# A helical minibinder against a DUF2267 domain-containing protein

The starting design was a 76-residue minibinder that laid two helices against a largely helical surface of its target, a DUF2267 domain-containing protein. All structures and binding outcomes described here came from computational prediction, and none was measured.

Target sequence: MLKEYTKEELWKLYEKLPGELKEAVFSEETADTIFNVCTRNGIEDDRISEIARYVGRVLLGVLPPEDFPEALEKEVKLKKDLAKKVFQEINRFIFYPVKAQLEELYRIEIAPPAKPTKITPPPEEKPPTPSEKDVYRETIE

Starting design: QSEAEEFRERIKSYRKRVRERIRRERREAAKEKGGEEDEEELEEEAKIQADLMVKVLIENAKDIIEAALEEAEKNQ

Co-folded model of the target and the binder:
Amino acid sequence: MLKEYTKEELWKLYEKLPGELKEAVFSEETADTIFNVCTRNGIEDDRISEIARYVGRVLLGVLPPEDFPEALEKEVKLKKDLAKKVFQEINRFIFYPVKAQLEELYRIEIAPPAKPTKITPPPEEKPPTPSEKDVYRETIE
Amino acid sequence: QSEAEEFRERIKSYRKRVRERIRRERREAAKEKGGEEDEEELEEEAKIQADLMVKVLIENAKDIIEAALEEAEKNQ
């Protein structure tokens, strides 16, 4: 967040993005997802647009994803717990699908966060029956 | 055609599709409540929500949209 980029530098960054990131940076699906994530978490005002700006910066390579929740907290003025919730969903639905490209872009190695800790659900927090899809549809992962 | 023009066309297309989708969804919701909403009210509500969703699209891509506009001016 500390470095300011000129528009020429930003354009060069964009031109070098792999296609998956170029698409995500200007994507109706990404915009729909941001809107839905925010409204699901009770954010229905101009802060949605501010969050979207920072999502775009992550995808463009100018805001590392690990710094995204702090940006929401300090710049968008979300409470810490809310910023973490929004990040978890944005990461799941937007950043993780392009994780390989983001890792290469930022030249970071994201240790596999966890091998799937278990095929079974977590002991106490597992949803009981509605997650039958996980039990019987768990054919791939 | 420059990248800036392409972005403008995509924004315009998104606005139209989203506004029509929202209007359709709200009309269907009004029907399920056994009533009807004024067509002017449905249109206004769809416009308001679509404007917000378009703003999300633009802000997500703000840095590249501004960069593309500057690049287009240089190429004149």
């Amino acid at each position: 967040m500390l470095k300011e980029y000129t528009k020429e530098e930003l354009w060069k960054l964009y031109e070098k993005l792999p296609g998956e990131l170029k698409e995500a940076v200007f994507s109706e699906e990404t915009a729909d997802t941001i809107f839905n994530v925010c409204t699901r978490n009770g954010i229905e005002d101009d802060r949605i647009s501010e969050i979207a700006r920072y999502v775009g910066r992550v995808l463009l390579g100018v805001l590392p994803p690990e710094d995204f929740p702090e940006a929401l907290e300090k710049e968008v003025k979300l409470k810490k717990d809310l910023a973490k919730k929004v990040f978890q969903e944005i990461n799941r639905f937007i950043f993780y699908p392009v994780k390989a490209q983001l890792e290469e872009l930022y030249r970071i190695e994201i240790a596999p966060p966890a091998k799937p800790t278990k095929i079974t659900p977590p002991p106490e927090e597992k949803p009981p029956t509605p997650s039958e899809k996980d039990v019987y549809r768990e054919t791939i992962e | 055609q420059s990248e800036a023009e392409e972005f403008r066309e995509r924004i315009k297309s998104y606005r139209k599709r989203v506004r029509e989708r929202i209007r359709r969804e709200r009309r269907e919701a009004a029907k399920e409540k056994g009533g009807e909403e004024d067509e002017e009210e449905l249109e206004e509500e769809a416009k308001i929500q679509a404007d917000l969703m378009v703003k999300v699209l633009i802000e997500n891509a703000k840095d590249i949209i501004e960069a593309a506009l500057e690049e287009a001016e240089k190429n004149q």

The binder's first helix covered target Trp11 and Phe26 and formed salt bridges with target Glu28 and Asp32. Its second helix ran from target Phe35, across a nonpolar patch around Val25 and Ala31, to the target's basic Arg53, Arg57 and Lys7. Each step made changes in the template, the best binder so far, and was judged against it.

## Target Lys7 and Glu8

Step 1 combined Glu66Tyr with Lys74Arg and scored below the template. Binder Glu66 had rested against target Lys7, and binder Lys74 had paired with target Glu8. Neither replacement held a steady contact, and binder Asp63 lost its salt bridge to target Arg53. Weaker charge pairing may have contributed, though neither change was tested alone.

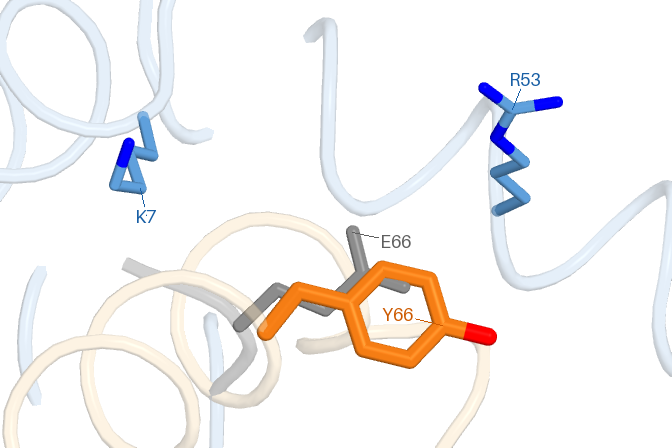
Glu66Tyr is shown with target Lys7 and Arg53, with the old side chain in gray, the new one in orange and target residues in blue. The close-ups each come from a single predicted structure, whose polar contacts are dashed; only those that persist from model to model count as bonds in the text.

## The surface from target Phe26 to Phe35

In step 2, Leu57Gln and Lys74Pro had a negative predicted effect. Gln57 exchanged leucine's packing against target Phe26 and Ala31 for a hydrogen bond to the Phe26 backbone, while Pro74 gave up the bridge to target Glu8. An amide probably suited this nonpolar spot poorly, and proline may have disturbed the helix end.

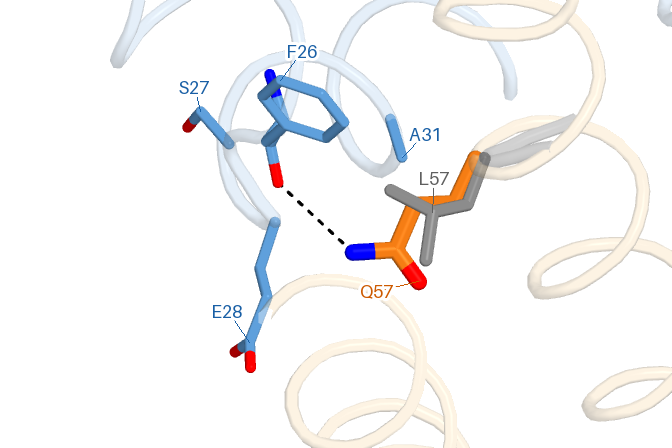
Leu57Gln is shown with target Phe26, Ser27, Glu28 and Ala31.

Gln49Asn and Leu57Tyr, in step 3, were far inferior by the score. The original residues had touched target Phe35 and the Phe26–Ala31 surface, respectively. Tyrosine may have been too bulky, but the variant could not be placed reliably, leaving no new contacts to examine.

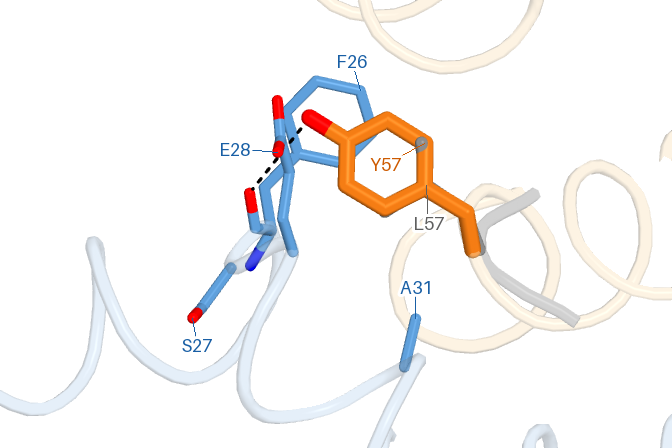
Leu57Tyr appears beside target Phe26, Ser27, Glu28 and Ala31.

Step 4 introduced Arg17Lys, Gln49Asn and Lys62Ala, and was predicted to bind much worse. In the template, these positions had met target Glu28, Phe35 and Arg53, respectively. Again no dependable complex emerged. Gln49Asn was common to this step and the previous one, which made it suspect without isolating it.

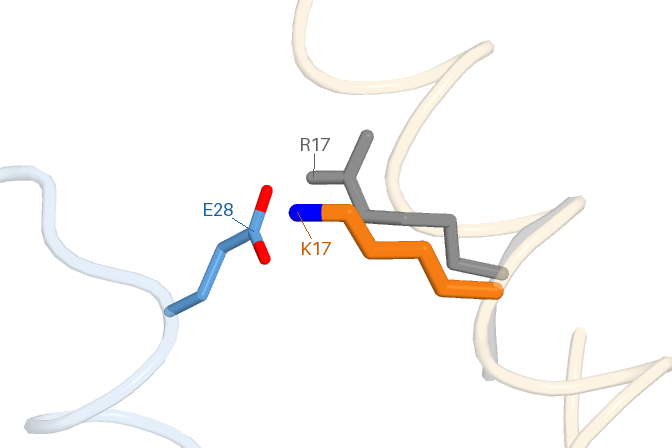
Arg17Lys is shown with target Glu28, the variant laid onto the earlier design's pose.

With Leu52Asn and Lys55Asn, step 5 scored below the template. Binder Leu52 had lain against target Phe35, which Asn52 only grazed. Asn55 lost lysine's bridge to target Asp46 and its contact with target Ser49. Asparagine is short, polar and a poor helix former, so both packing and helix stability may have suffered.

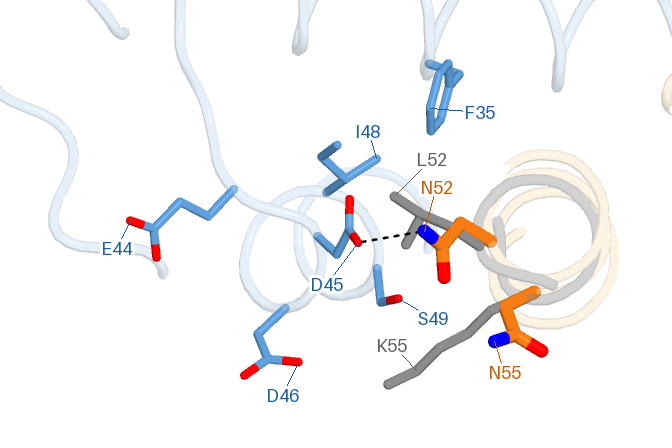
Leu52Asn and Lys55Asn are shown with target Phe35, Glu44, Asp45, Asp46, Ile48 and Ser49.

## The Val25 patch and Arg53 rim of the target

Step 6 brought together Phe7Ser, Tyr14Ile, Met53Gln and Asn60Leu, and the predicted effect was negative. Binder Leu60 traded a hydrogen bond to the backbone of target Ala52 for packing against target Val25, Thr30, Ala31 and Val55. However, Ser7 lost phenylalanine's contacts with target Trp11 and Phe26, and binder positions 14 and 53 both let go of target Asp32. These losses could have masked a gain at position 60.

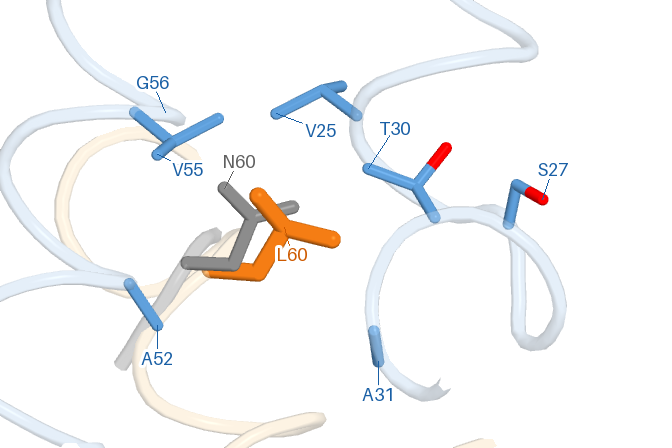
Asn60Leu is shown among target Val25, Thr30, Ala31, Ala52 and Val55.

Glu59Arg, Ala67Val and Ala68Val put step 7 far below the template. Binder Glu59 had paired with target Arg53; arginine found target Glu50 instead but brought a like charge close to Arg53, which also lost its bridge to binder Asp63. Val68 still touched target Trp11, whereas Val67 no longer did. Repulsion and the extra bulk of branched side chains were both plausible causes.

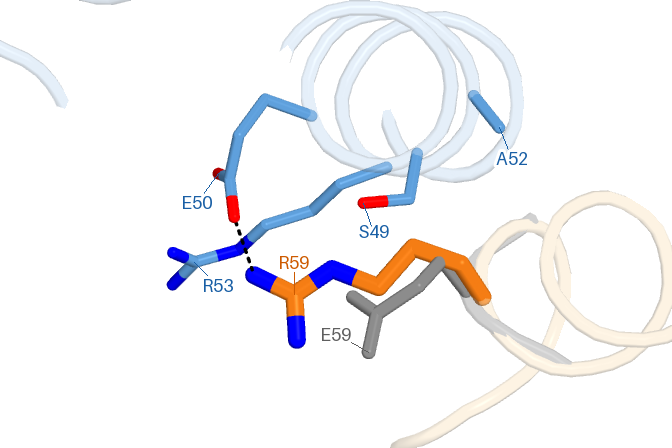
Glu59Arg is shown with target Ser49, Glu50, Ala52 and Arg53.

Step 8, comprising Leu57Met, Asn60Leu, Glu66Tyr and Glu70Ala, scored about level with the template, which was retained. Binder Leu60 again reached target Val25, Thr30 and Val55. Met57 kept target Ala31 but shifted from target Phe26 to Glu28. Ala70 stayed against target Lys7, while Tyr66 scarcely reached it. Gains and losses may have cancelled.

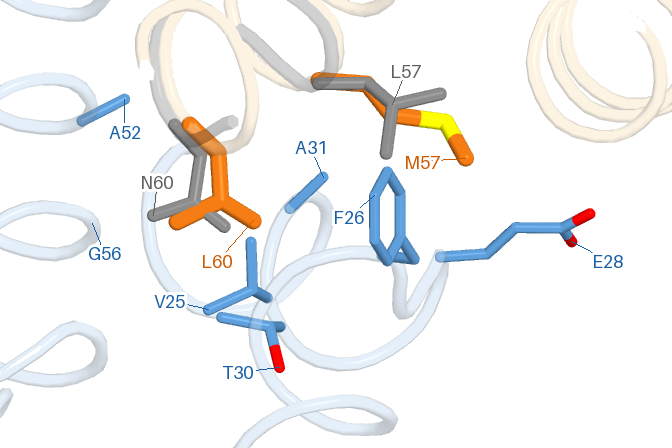
Asn60Leu and Leu57Met appear with target Val25, Phe26, Glu28, Thr30 and Ala31.

Arg21Ser and Glu59Lys had a strongly negative predicted effect in step 9. The replaced residues had formed salt bridges with target Asp32 and Arg53, respectively. The variant had no trustworthy placement, so repulsion between binder Lys59 and target Arg53 was only an inference.

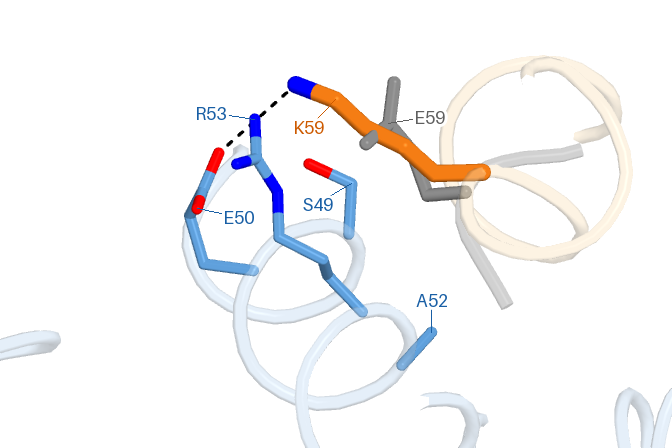
Glu59Lys is shown with target Ser49, Glu50, Ala52 and Arg53.

Step 10 tried Met53Tyr, Glu59Arg and Lys62Leu and was predicted to bind far worse. Binder Met53 had leaned on target Asp32 and Phe35, and the other two positions on target Arg53. The new arrangement was too uncertain to interpret, but a positive charge at binder position 59 had once more accompanied a large drop.

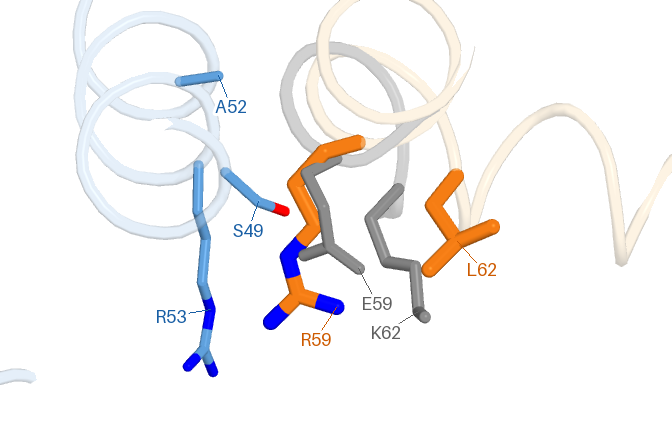
Glu59Arg and Lys62Leu are shown with target Ser49, Ala52 and Arg53.

Step 11 paired Asn60Leu with Glu66Asp, was superior by the score and became the template. Asp66 preserved the contact with target Lys7. Binder Leu60 left target Ala52 and settled against target Val25, Thr30 and Val55, this time without losses elsewhere. Burying a hydrocarbon side chain among these methyl-bearing residues was the likelier benefit, although the two changes were not separated.

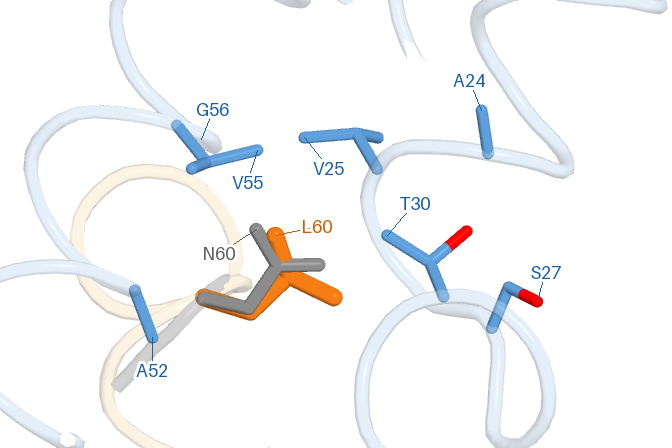
Asn60Leu is shown among target Ala24, Val25, Thr30, Ala52 and Val55.

Glu3Leu, Val56Ala, Glu59Gly and Lys62Tyr, in step 12, scored far above the template and were all carried forward. Binder Glu3 had touched only target Trp11, whereas Leu3 also reached target Tyr14 and Phe26, an aromatic cluster suited to a nonpolar partner. Ala56 kept target Ala31 while releasing target Ile34 and Ile48. Gly59 exchanged packing against target Ser49 for a hydrogen bond between its own backbone and that of target Arg53, and Tyr62 lay against that arginine without lysine's positive charge.

Smaller residues at 56 and 59 may have let the helix sit closer, consistent with new contacts from binder Leu52 to target Glu44 and Asp45. No single change could be credited.

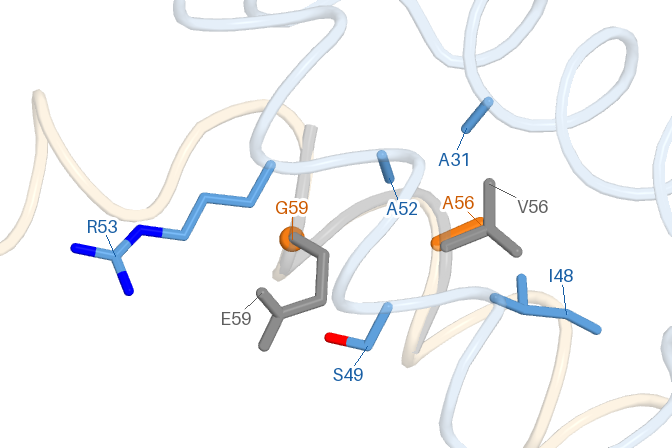
Val56Ala and Glu59Gly are shown with target Ala31, Ile48, Ser49, Ala52 and Arg53, the old binder laid onto the new pose.

## The flanks of the interface

In step 13, Asp66Tyr and Ala67Ile were far inferior by the score. Binder Asp66 by then formed a salt bridge with target Lys7, and tyrosine made no lasting contact in its place. Ile67 kept target Lys7 but touched target Leu10 instead of Trp11. As in step 7, a branched residue may have crowded a site that fitted alanine.

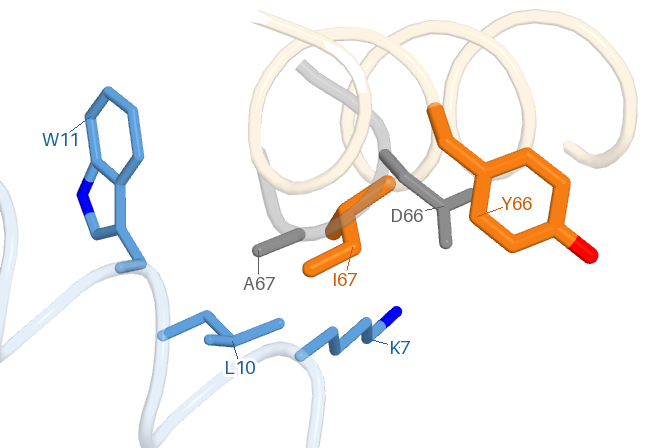
Ala67Ile and Asp66Tyr appear with target Lys7, Leu10 and Trp11.

Step 14 made the changes Arg10Gln, Arg21Gln and Lys55Gly, was predicted to bind better and supplied the next template. Binder Gln10 retained the hydrogen bond to the backbone of target Phe26 and added one to target Glu28, where arginine had only packed. Gln21 gave up a marginal contact with target Asp32. Gly55 lost the bridge to target Asp46 but kept a backbone hydrogen bond to target Ser49. The bridge therefore seemed dispensable here, and the amide's new bond may have helped.

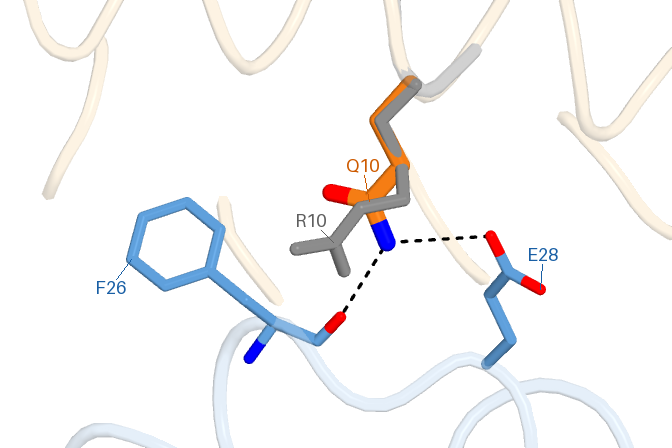
Arg10Gln is shown with target Phe26 and Glu28.

For Gln49Met, Leu52Tyr, Gly55Asn and Ala67Val, in step 15, the predicted effect was strongly negative. Met49 and Tyr52 kept the existing contacts around target Phe35, and tyrosine added a hydrogen bond to the backbone of target Glu44. Asn55 lost the bond to target Ser49. Val67 retained target Lys7 and Trp11, although binder Asp66 stopped packing against that lysine. These modest shifts did not explain so large a drop, but enlargement at position 67 had again accompanied one.

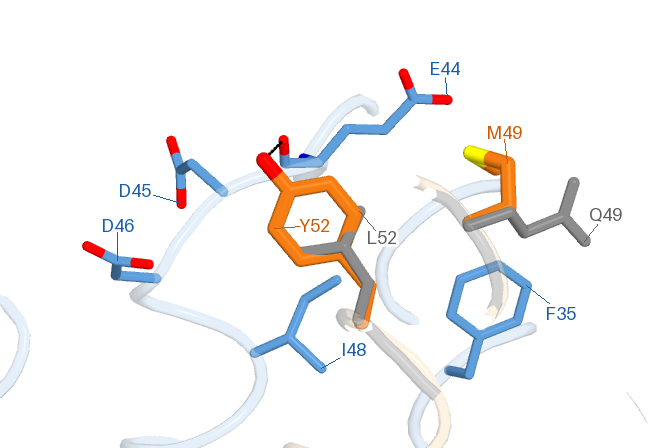
Leu52Tyr and Gln49Met are shown with target Phe35, Glu44, Asp45, Asp46 and Ile48.

## The target's aromatic cluster

Leu3Met, Tyr14Phe, Met53Lys and Glu71Ala left step 16 below the template. Met3 preserved leucine's aromatic contacts. Binder Phe14 lacked the hydroxyl that had bonded to target Asp32, and Ala71 hardly reached target Trp11. Lys53 gained a salt bridge to target Asp32, but binder Gln49 slipped off target Phe35. The new charge pair apparently did not repay the losses.

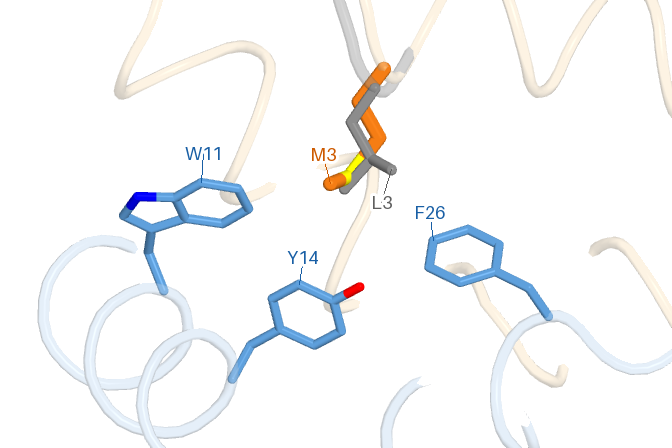
Leu3Met is shown with target Trp11, Tyr14 and Phe26.

Step 17 tested Ile64Val with Lys74Leu; the predicted effect was neutral, and the template stood. Like isoleucine, Val64 touched target Tyr14, Val25, Phe26 and Leu60. Leu74 lost the bridge to target Glu8, suggesting that its loss alone had not accounted for steps 1 and 2.

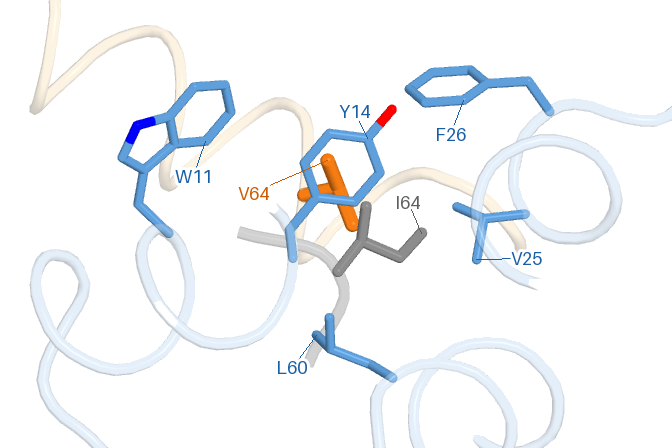
Ile64Val is shown among target Trp11, Tyr14, Val25, Phe26 and Leu60.

Ile48Arg and Ile64Val, in step 18, scored about the same as the template and were not kept. Binder Ile48 had made no steady contact, and arginine merely brushed target Glu44. Val64 again held isoleucine's partners, so this site seemed to tolerate a slightly smaller nonpolar residue.

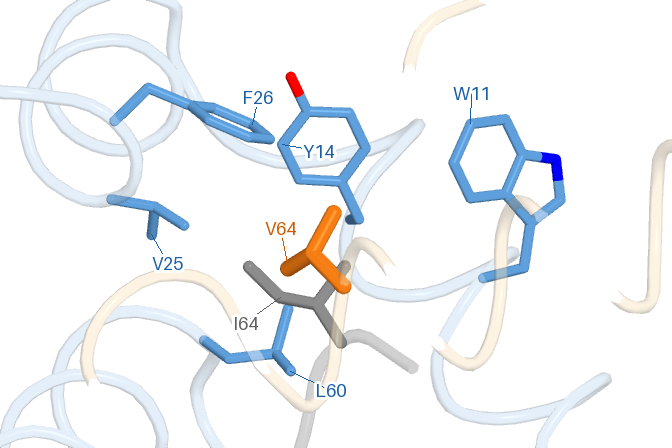
Ile64Val appears with target Trp11, Tyr14, Val25, Phe26 and Leu60.

## The helix face opposite target Ser49

Step 19 combined Ala56Arg, Gly59Phe and Glu71Ile and was predicted to bind much worse. Binder Ala56 had sat against target Ala31, Gly59 had skimmed target Ser49, Ala52 and Arg53, and binder Glu71 had touched target Trp11. No reliable complex was obtained, though large residues at 56 and 59 could plausibly have obstructed the helix's approach.

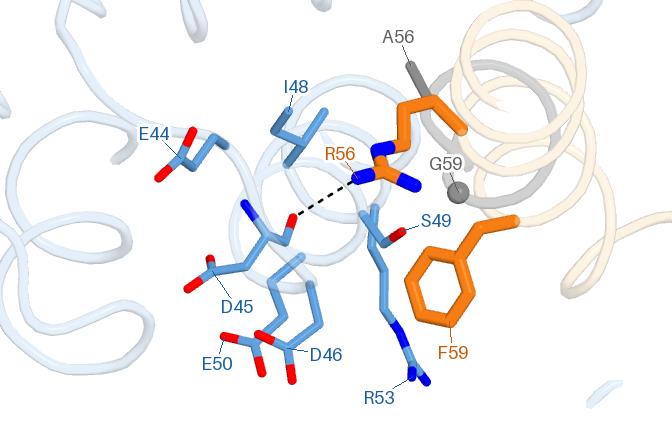
Ala56Arg and Gly59Phe are shown with target Glu44, Asp45, Asp46, Ile48, Ser49, Glu50 and Arg53.

## The interface as a whole

The best design was the template from step 14, which scored far above the start and had a confidently predicted interface. It carried Glu3Leu, Arg10Gln, Arg21Gln, Lys55Gly, Val56Ala, Glu59Gly, Asn60Leu, Lys62Tyr and Glu66Asp.

Final design: QSLAEEFREQIKSYRKRVREQIRRERREAAKEKGGEEDEEELEEEAKIQADLMVGALIGLAYDIIDAALEEAEKNQ

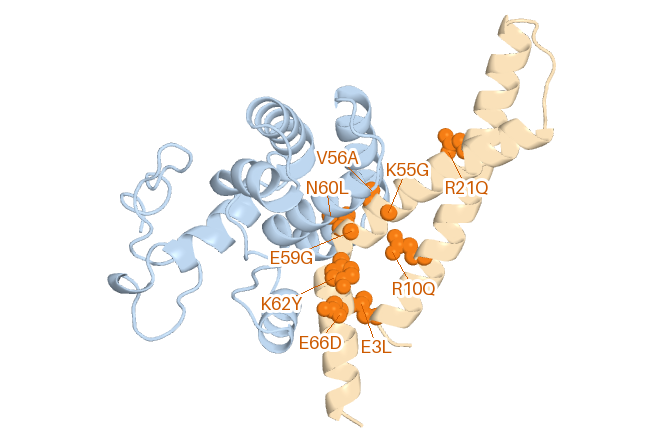
The final complex is shown with the target in pale blue, the binder in pale orange and the side chains that differ from the start as orange spheres.

Because changes came in groups, preferences at single positions remained inferences. The predictions favored a nonpolar center: binder Leu3, Phe7 and isoleucine or valine at 64 on the target's aromatic cluster, binder Leu60 against target Val25, Thr30 and Val55, and binder Leu52 and Leu57 on target Phe35 and Ala31, respectively. Around it they favored polar partners, with binder Gln10, Tyr14 and Arg17 facing target Glu28 and Asp32, and acidic residues at binder positions 63, 66 and 70 facing target Arg53, Arg57 and Lys7. Uncharged Tyr62 was well accommodated beside target Arg53.

The favored designs also had small residues along the second helix, glycine at 55 and 59 and alanine at 56 and 67. The predictions went against variants with a positive charge at 59, large side chains at 56 and 59, a branched residue at 67, or polar replacements at 7, 52, 53 and 57.